# An antibody Fv against a Chitinophagia carboxypeptidase regulatory-like domain

The surface covered by this antibody includes a histidine-bearing loop, an acidic turn with an exposed isoleucine, neighbouring strands and the tail of the chain. It belongs to a carboxypeptidase regulatory-like domain-containing protein from Chitinophagia.

Target sequence: MSIISKGIALLSMSAMLMFTACETVGGKGGNATLKVTPQHHGDNIDSCTIYIKYNVQDKPSTYDEQVKCVMENGKPVATFTNLNKGNYYVYGKGWDPGIEQEVEGGIPYTITEETTKEITVPVTETGH

Starting antibody: VH: QVQLQQSDAELVKPGASVKISCKASGYNFTKFKYHWAKQKPEQGLEWIGYIYLKKGTIKYNEKFKGKATLTADKSSSTAYMQLNSLTSEDSAVYFCKRDDLEHWGQGTTLTVSS VL: DIQMTQSPASLSVSVGETVTITCRASENIYNELAWYQQKQGKSPQLLVYAASRLADGVPSRFSGSGSGTQYSLKINSLQSEDFGSYYCQHLLKLPLTFGGGTRLEIK

Backbone model:
């Protein structure tokens, strides 16, 4: 009697965990593509590298993958492929020739669909 | 010394056009973005747009499309903003600034009166 | 467009007091925010960029803080040269809108 009751509860918990595991485990192995364009003061930053960290929403000390931006249709794009749905921190570091300074910045991002998504990462001056 | 020197105050009639200049000195003019802003008395600032000489791009606040035209002359190191079809609502102080946020022109007062 | 709501619109204070000015953005601006000081009849001067970083030459009695949609400029131990107007501006995406300004006056 008690084993059957715990089995039902365990099955219910397993189903809930399977839902959350499918939606919250960031990293490689999925079919999502994330295309990232860095911007400073509303203008694209052509010379930039984009970094991502899996499974975090706050700025990390290290990153799991980095991609240098390449020009696509007149804008700089870093493309990350084969991502799972889940949580990421997306960070850019580059050079803004319009102010002759290094720029950096990042945002949390959650992939909810296994499609191609385009996002902007805001970057700003690193120091003076 | 990085400097942005704007043209003198203007008094013009409604319906006219005016061209405000912003002359750069002390650095390589063509490497930077130049923004323009409007300030009416006792009111806040409004961003008008920018011109980015290195990329050859010009962007406008939708509010100012058709009102403002941004240009530049590389040989004189001067950015320009033309304001068309002037009304009393265009009376304001206009500033140019470099995209680094630290270097502003001194402002140009435009008065549109009949 | 991102709306910037700045408060208070004006403030009357004495030298030596501490002042806080706030800006609220209509959406997350990810610390892409600058603060400017403008003296009567002069152009704006940069105080703070990236929400919290002091521009070169700005006295340490000025500080910026905030995140998301809520940002503040604080002036500790106000000096006579600090009176004037203050503006925030978001720098996330076009148009790069300003707050309505705060006039800081001598009490």
């Amino acid at each position: 009697m008690s084993i059957i009751s715990k089995g039902i509860a365990l099955l219910s918990m397993s189903a809930m965990l399977m839902f959350t595991a499918c939606e919250t485990v960031g990293g490689k192995g999925g079919n999502a593509t994330l295309k990232v364009t860095p911007q400073h003061h509303g203008d694209n930053i052509d010379s930039c590298t984009i970094y991502i960290k899996y499974n975090v929403q706050d700025k990390p000390s290290t990153y799991d993958e980095q991609v240098k931006c390449v020009m696509e249709n007149g804008k700089p794009v870093a493309t990350f492929t084969n991502l799972n749905k889940g949580n990421y921190y997306v960070y850019g570091k580059g050079w803004d020739p319009g102010i002759e300074q290094e720029v950096e910045g990042g945002i949390p991002y959650t992939i909810t669909e296994e499609t191609t998504k385009e996002i902007t990462v805001p970057v700003t001056e690193t120091g003076h | 010394q990085v400097q942005l020197q704007q043209s003198d105050a203007e008094l013009v009639k409604p319906g006219a056009s005016v061209k405000i200049s912003c002359k750069a000195s002390g650095y390589n003019f063509t490497k930077f973005k130049y923004h323009w802003a409007k300030q009416k008395p006792e009111q806040g600032l409004e961003w008008i747009g920018y011109i980015y000489l290195k990329k050859g791009t010009i962007k406008y606040n939708e509010k100012f499309k058709g009102k403002a035209t941004l240009t530049a002359d590389k040989s004189s190191s001067t950015a320009y903003m033309q304001l068309n079809s002037l009304t009393s609502e265009d009376s304001a102080v206009y500033f140019c600034k470099r995209d680094d946020l630290e270097h502003w022109g001194q402002g140009t007062t435009l008065t549109v009166s009949s | 467009d991102i709306q910037m709501t700045q408060s208070p619109a004006s403030l009357s204070v004495s030298v030596g007091e501490t002042v806080t000015i706030t800006c609220r953005a209509s959406e997350n601006i990810y610390n892409e925010l600058a603060w400017y000081q403008q003296k009567q009849g002069k152009s704006p001067q940069l105080l703070v960029y990236a929400a919290s970083r002091l521009a070169d030459g700005v006295p340490s009695r000025f500080s910026g803080s905030g995140s998301g949609t809520q940002y503040s400029l604080k002036i500790n131990s106000l000096q006579s040269e600090d009176f004037g107007s203050y503006y925030c501006q978001h720098l996330l995406k076009l148009p790069l809108t300003f707050g309505g300004g705060t006039r800081l006056e001598i009490k």

Antibody residues are marked HC (heavy chain) or LC (light chain), and unmarked residues are the target's. Numbering is sequential along each chain. All structures and mutation outcomes here come from computational prediction, not measurement.

## CDR-H3 and the light-chain loops

Problem 1. What does HC E102H + LC A50T, in CDR-H3 and CDR-L2, do to the starting design?

Solution. The pair is predicted to diminish binding. HC Glu102 grazes His128 and LC Ala50 rests against Thr124, whereas neither replacement holds a steady contact. Either mutation could be responsible, and the start remains the running best.

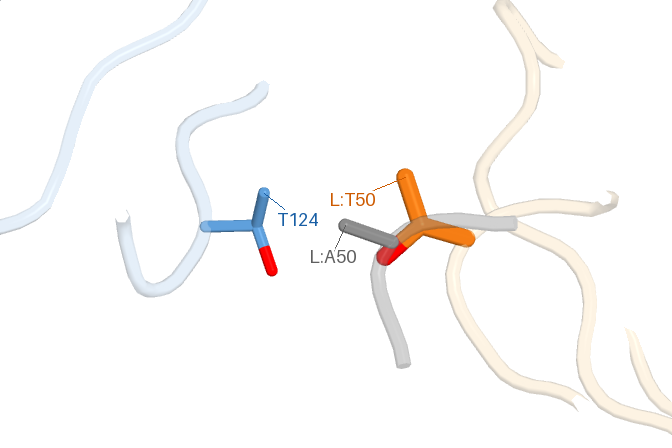
LC A50T beside Thr124, with the old side chain gray, the new one orange and target residues blue. Only one of the repeated predictions is pictured each time, with dashes for its possible hydrogen bonds; the description keeps to bonds found in a majority of the models.

Problem 2. How does HC D100F, in CDR-H3, fare?

Solution. Predicted affinity is lower. HC Asp100 touches only Ile99, while the phenylalanine also reaches Gln101, Glu125 and His128. However, HC Phe32 loses its packing against Gly98, Ile99 and Glu100, so the bulky ring may gain its contacts at a neighbour's expense.

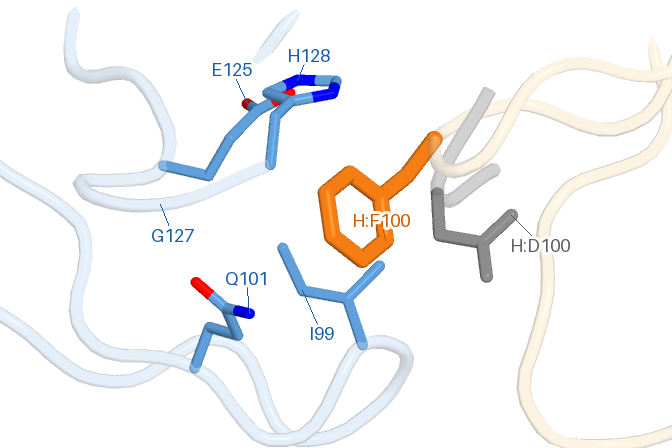
HC D100F with Ile99, Gln101, Glu125 and His128.

Problem 3. What follows from LC Y30W + LC R53T, in CDR-L1 and CDR-L2?

Solution. Predicted binding is about the same. Tryptophan keeps the tyrosine's contacts with Ile107 and Pro122 and adds Pro108. Threonine gives up the arginine's salt bridge to Glu104 and its hydrogen bonds to the backbone of Glu125 and Thr126. A gain may offset a loss, and neither mutation is kept.

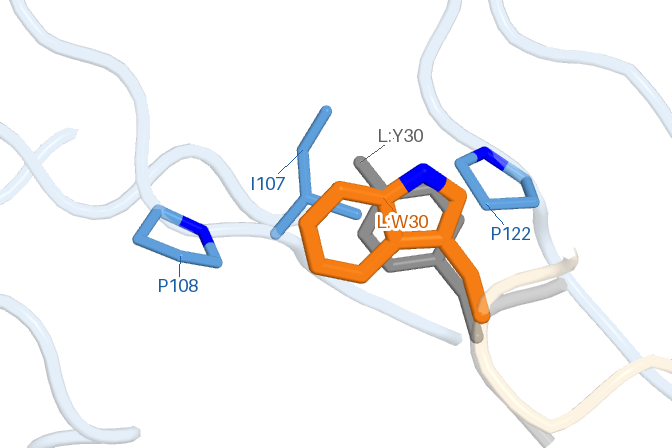
LC Y30W with Ile107, Pro108 and Pro122.

Problem 4. What about LC Y30H + LC L91H, in CDR-L1 and CDR-L3?

Solution. The modelled interface deteriorates sharply. Originally LC Tyr30 lies against Ile107 and Pro122, and LC Leu91 against His41. The variant cannot be placed reliably, so no new contacts show which histidine is poorly tolerated.

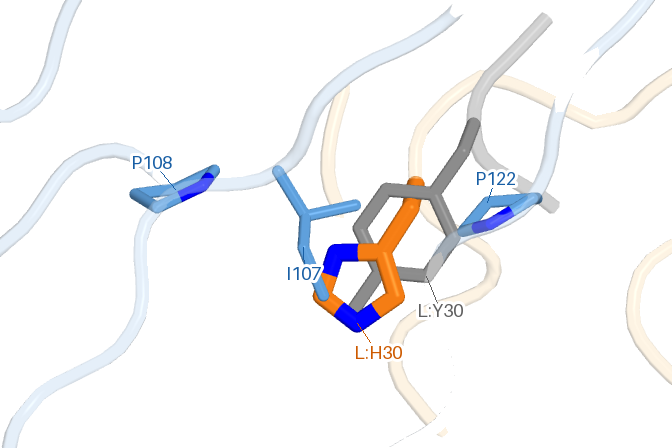
LC Y30H with Ile107, Pro108 and Pro122.

## Around His41 and the acidic turn

Problem 5. How does the design respond to HC D99M + LC Y49S, in CDR-H3 and the light-chain framework?

Solution. It is predicted to bind far worse, with no dependable pose. Methionine cannot reproduce the side-chain hydrogen bond from HC Asp99 to His41, and serine lacks the ring that LC Tyr49 lays against Glu125 and His128. The two effects cannot be separated here.

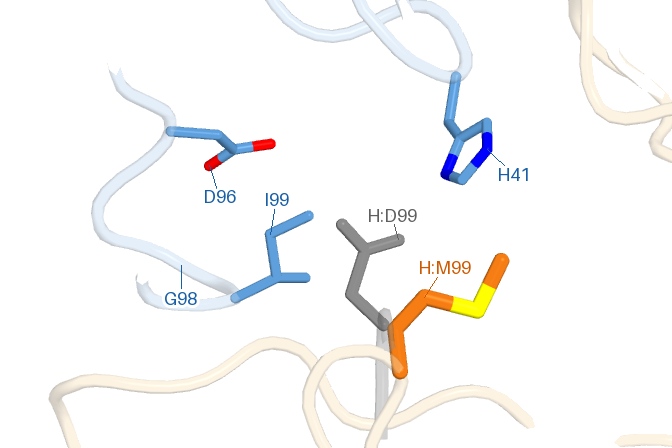
HC D99M with His41, Asp96, Gly98 and Ile99.

Problem 6. What is the effect of HC K31A + HC K33Q, both in CDR-H1?

Solution. Predicted affinity is much lower, and the antibody's placement becomes uncertain. HC Lys31 normally pairs with Glu100, and HC Lys33 with Asp43. Removing both positive charges probably costs attraction to this acidic surface.

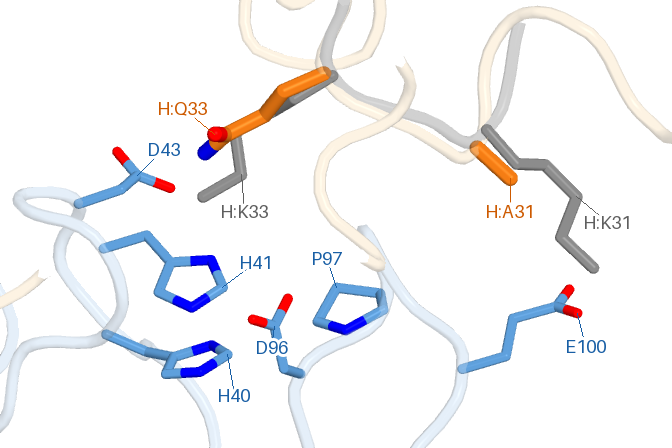
HC K31A + HC K33Q laid onto the earlier pose, with Asp43, Asp96 and Glu100.

Problem 7. What does HC D99T do alone?

Solution. Predicted binding is essentially unchanged. HC Asp99 hydrogen-bonds to His41 and touches Ile99, but sits near the like charge of Asp96. Threonine makes no lasting contact, so relief from repulsion may balance the lost bonds.

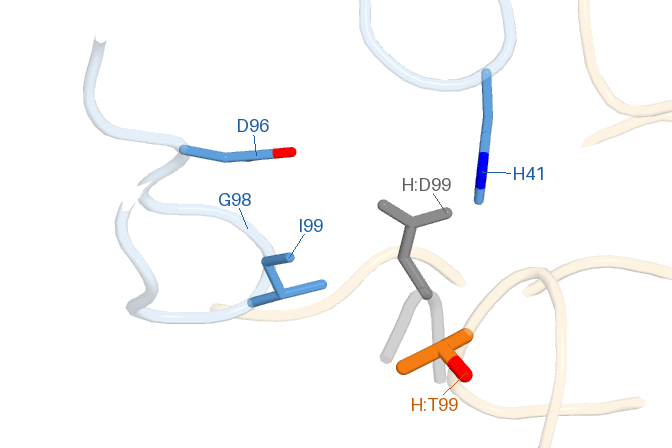
HC D99T with His41, Asp96, Gly98 and Ile99.

Problem 8. And HC K31R + HC D99T?

Solution. Predicted affinity stays about level, leaving the start as the running best. HC Arg31 preserves the salt bridge to Glu100 and adds packing there, as suits a conservative exchange. HC Thr99 touches Ile99 but lacks the aspartate's bonds to His41.

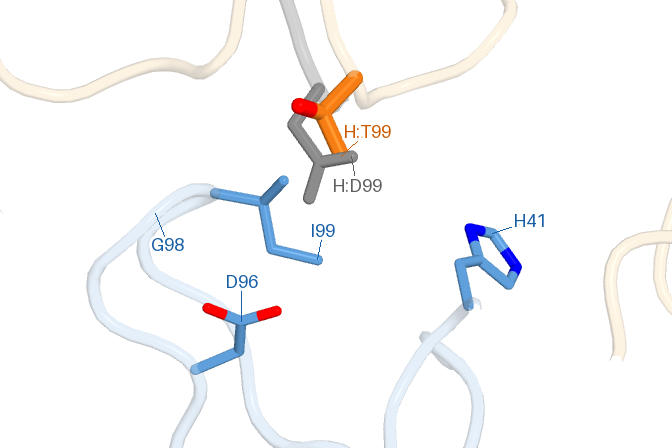
HC D99T in the paired design, with His41, Asp96 and Ile99.

## The strands and tail

Problem 9. What happens with LC E32Y, in CDR-L1?

Solution. This mutation is predicted to boost binding. LC Glu32 touches only Pro122, whereas tyrosine lies along Pro122, Val123 and Thr124 and hydrogen-bonds to the backbone of Gly106 and Pro122. A broad ring with a polar tip appears to suit this patch of exposed backbone. The design becomes the running best, and LC E32Y is carried forward.

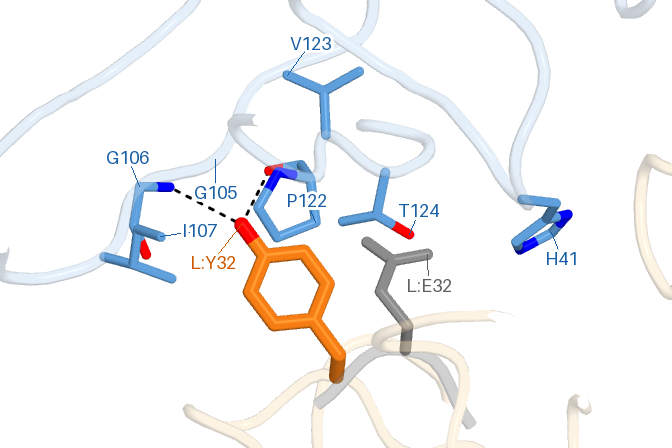
LC E32Y with Gly106, Pro122, Val123 and Thr124.

Problem 10. What does the framework mutation LC Y49D do to this running best?

Solution. It is predicted to impair binding severely. LC Tyr49 now spans Thr126, Gly127 and His128 and hydrogen-bonds to the His128 backbone. Aspartate touches and bonds to His128 alone. Lost coverage of the tail is a plausible cause, consistent with the earlier design containing serine here.

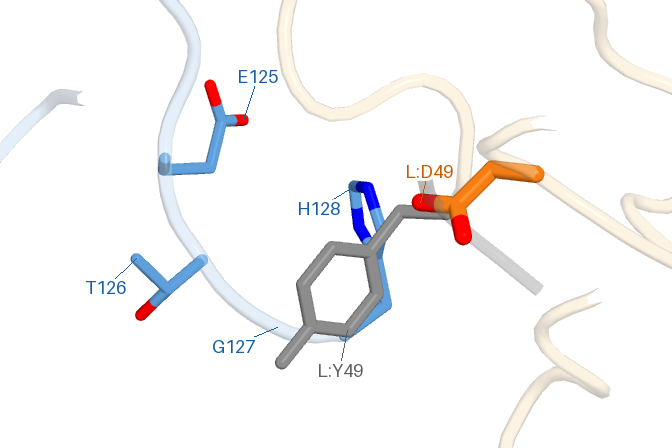
LC Y49D with Glu125, Thr126, Gly127 and His128.

Problem 11. How does LC Y49K + LC R53N compare?

Solution. The modelled interface deteriorates greatly. LC Lys49 holds none of the tyrosine's tail contacts, and LC Asn53 merely brushes Gly127 in place of the arginine's salt bridge to Glu104. Neither charge seems to substitute for the ring, although the second mutation clouds that reading.

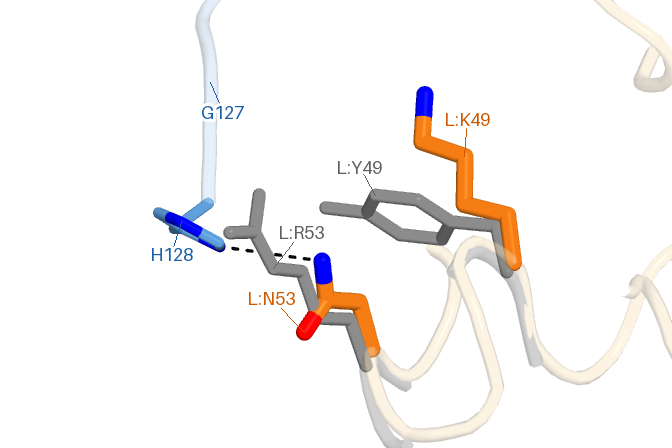
LC Y49K + LC R53N near Gly127 and His128, with the old antibody laid onto the new pose.

## The Asp43 patch and the rim

Problem 12. What results from HC K33D, in CDR-H1?

Solution. The design is predicted to bind much worse, and no trustworthy pose emerges. In the running best, HC Lys33 lies against Asp43. An aspartate there would bring two negative charges together, making repulsion a likely explanation.

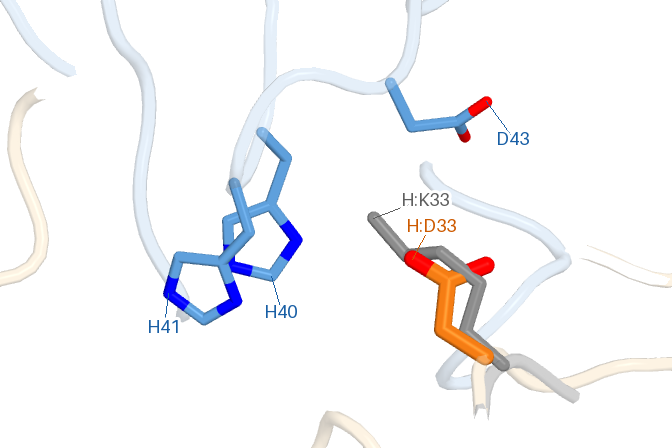
HC K33D laid onto the earlier pose, with His40, His41 and Asp43.

Problem 13. What about HC K33D + HC L101V, which also alters CDR-H3?

Solution. Predicted affinity is far lower than for the running best. HC Asp33 loses the Asp43 contact and ends up near another acid, Glu125. The shorter HC Val101 loses the leucine's packing against His41 and Glu125. Since HC K33D is damaging alone, the valine's share is unclear.

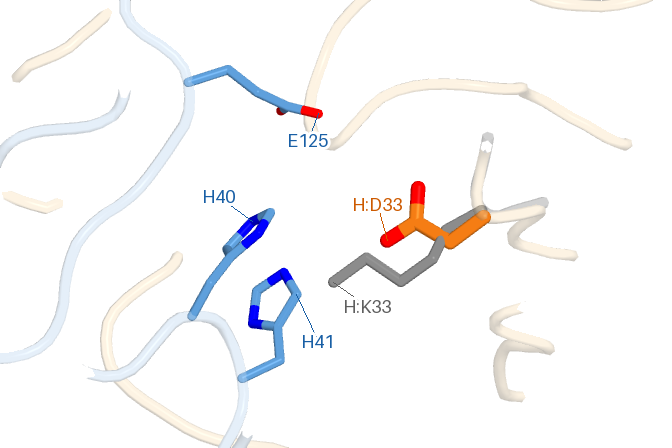
HC K33D near His40, His41 and Glu125, with the old antibody laid onto the new pose.

Problem 14. How does HC K33R + LC L91D, in CDR-H1 and CDR-L3, fare?

Solution. The modelled interface improves. Where lysine only rests against Asp43, HC Arg33 forms salt bridges with Asp43 and Asp96, and meets Gly98 through packing and a backbone-to-backbone hydrogen bond. Its broad, charged head seems suited to bridging the acids. LC Asp91 retains the leucine's His41 contact and adds a hydrogen bond to Thr124. Neither mutation can take sole credit, and both enter the running best.

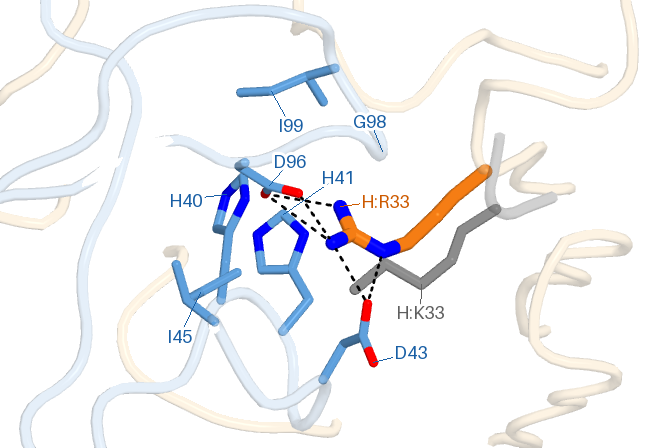
HC K33R with Asp43, Asp96 and Gly98.

Problem 15. What is the effect of LC D56N, in CDR-L2?

Solution. Predicted binding hardly changes, and the mutation is not kept. Aspartate packs against His128, while asparagine only skims it, suggesting that this charge contributes little.

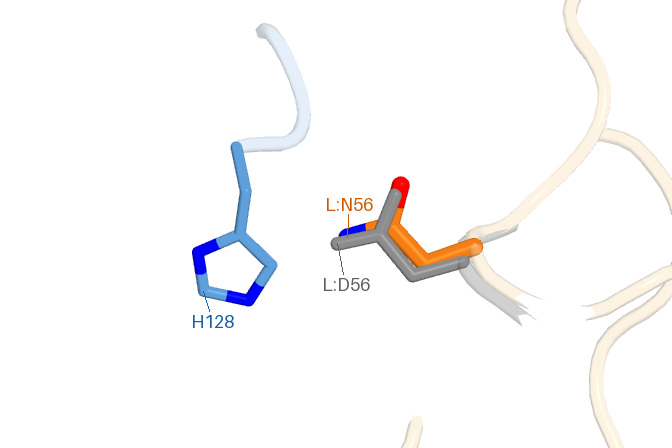
LC D56N beside His128.

Problem 16. What follows from HC Y52K + LC R53F, in CDR-H2 and CDR-L2?

Solution. The pair is predicted to diminish binding greatly. HC Lys52 gains a salt bridge to Asp43 but loses the tyrosine's Gly98 contact, and HC Lys55 loses its own bridge to Asp43, so the lysines may compete. LC Phe53 forfeits the arginine's links to Glu104 and the Thr126 backbone. An earlier design tolerates threonine there, so losing the arginine may not be the whole explanation.

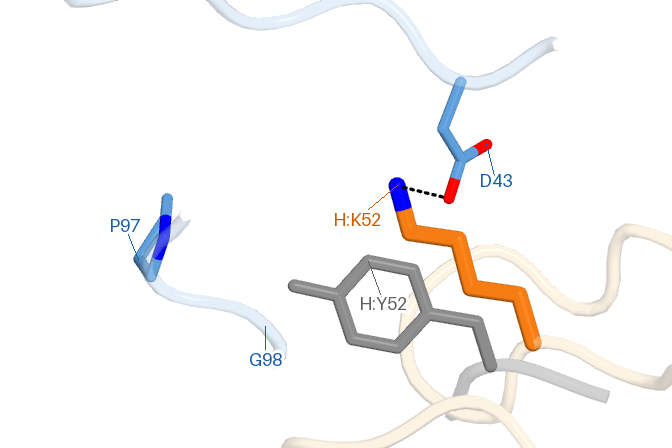
HC Y52K with Asp43, Pro97 and Gly98.

## The whole interface

The best design overall is design 14, carrying HC K33R + LC E32Y + LC L91D. It is predicted to bind far better than the start, with a confidently modelled interface.

Final sequence: VH: QVQLQQSDAELVKPGASVKISCKASGYNFTKFRYHWAKQKPEQGLEWIGYIYLKKGTIKYNEKFKGKATLTADKSSSTAYMQLNSLTSEDSAVYFCKRDDLEHWGQGTTLTVSS VL: DIQMTQSPASLSVSVGETVTITCRASENIYNYLAWYQQKQGKSPQLLVYAASRLADGVPSRFSGSGSGTQYSLKINSLQSEDFGSYYCQHDLKLPLTFGGGTRLEIK

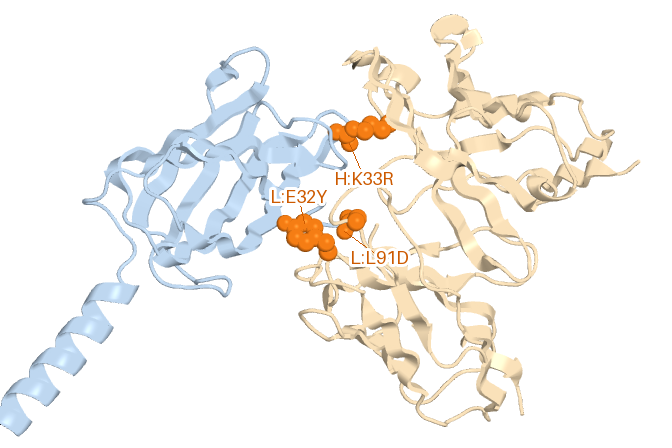
The final complex, with the target pale blue, the antibody pale orange and the changed side chains as orange spheres.

On the heavy chain, the predictions favor positive charge facing the target's acids: HC Arg33 between Asp43 and Asp96, HC Lys55 beside Asp43, and lysine or arginine at HC 31 opposite Glu100. On the light chain, they favor rings that also hydrogen-bond to backbone, with LC Tyr32 along Pro122 to Thr124 and LC Tyr49 on the tail. LC Asp91, bonded to Thr124, is favored in combination with HC Arg33.

Threonine at HC 99 and asparagine at LC 56 appear tolerated. The predictions argue against an acid at HC 33, neutralizing HC 31 and HC 33 together, replacing the ring at LC 49 with a small or charged side chain, or placing a bulky phenylalanine at HC 100.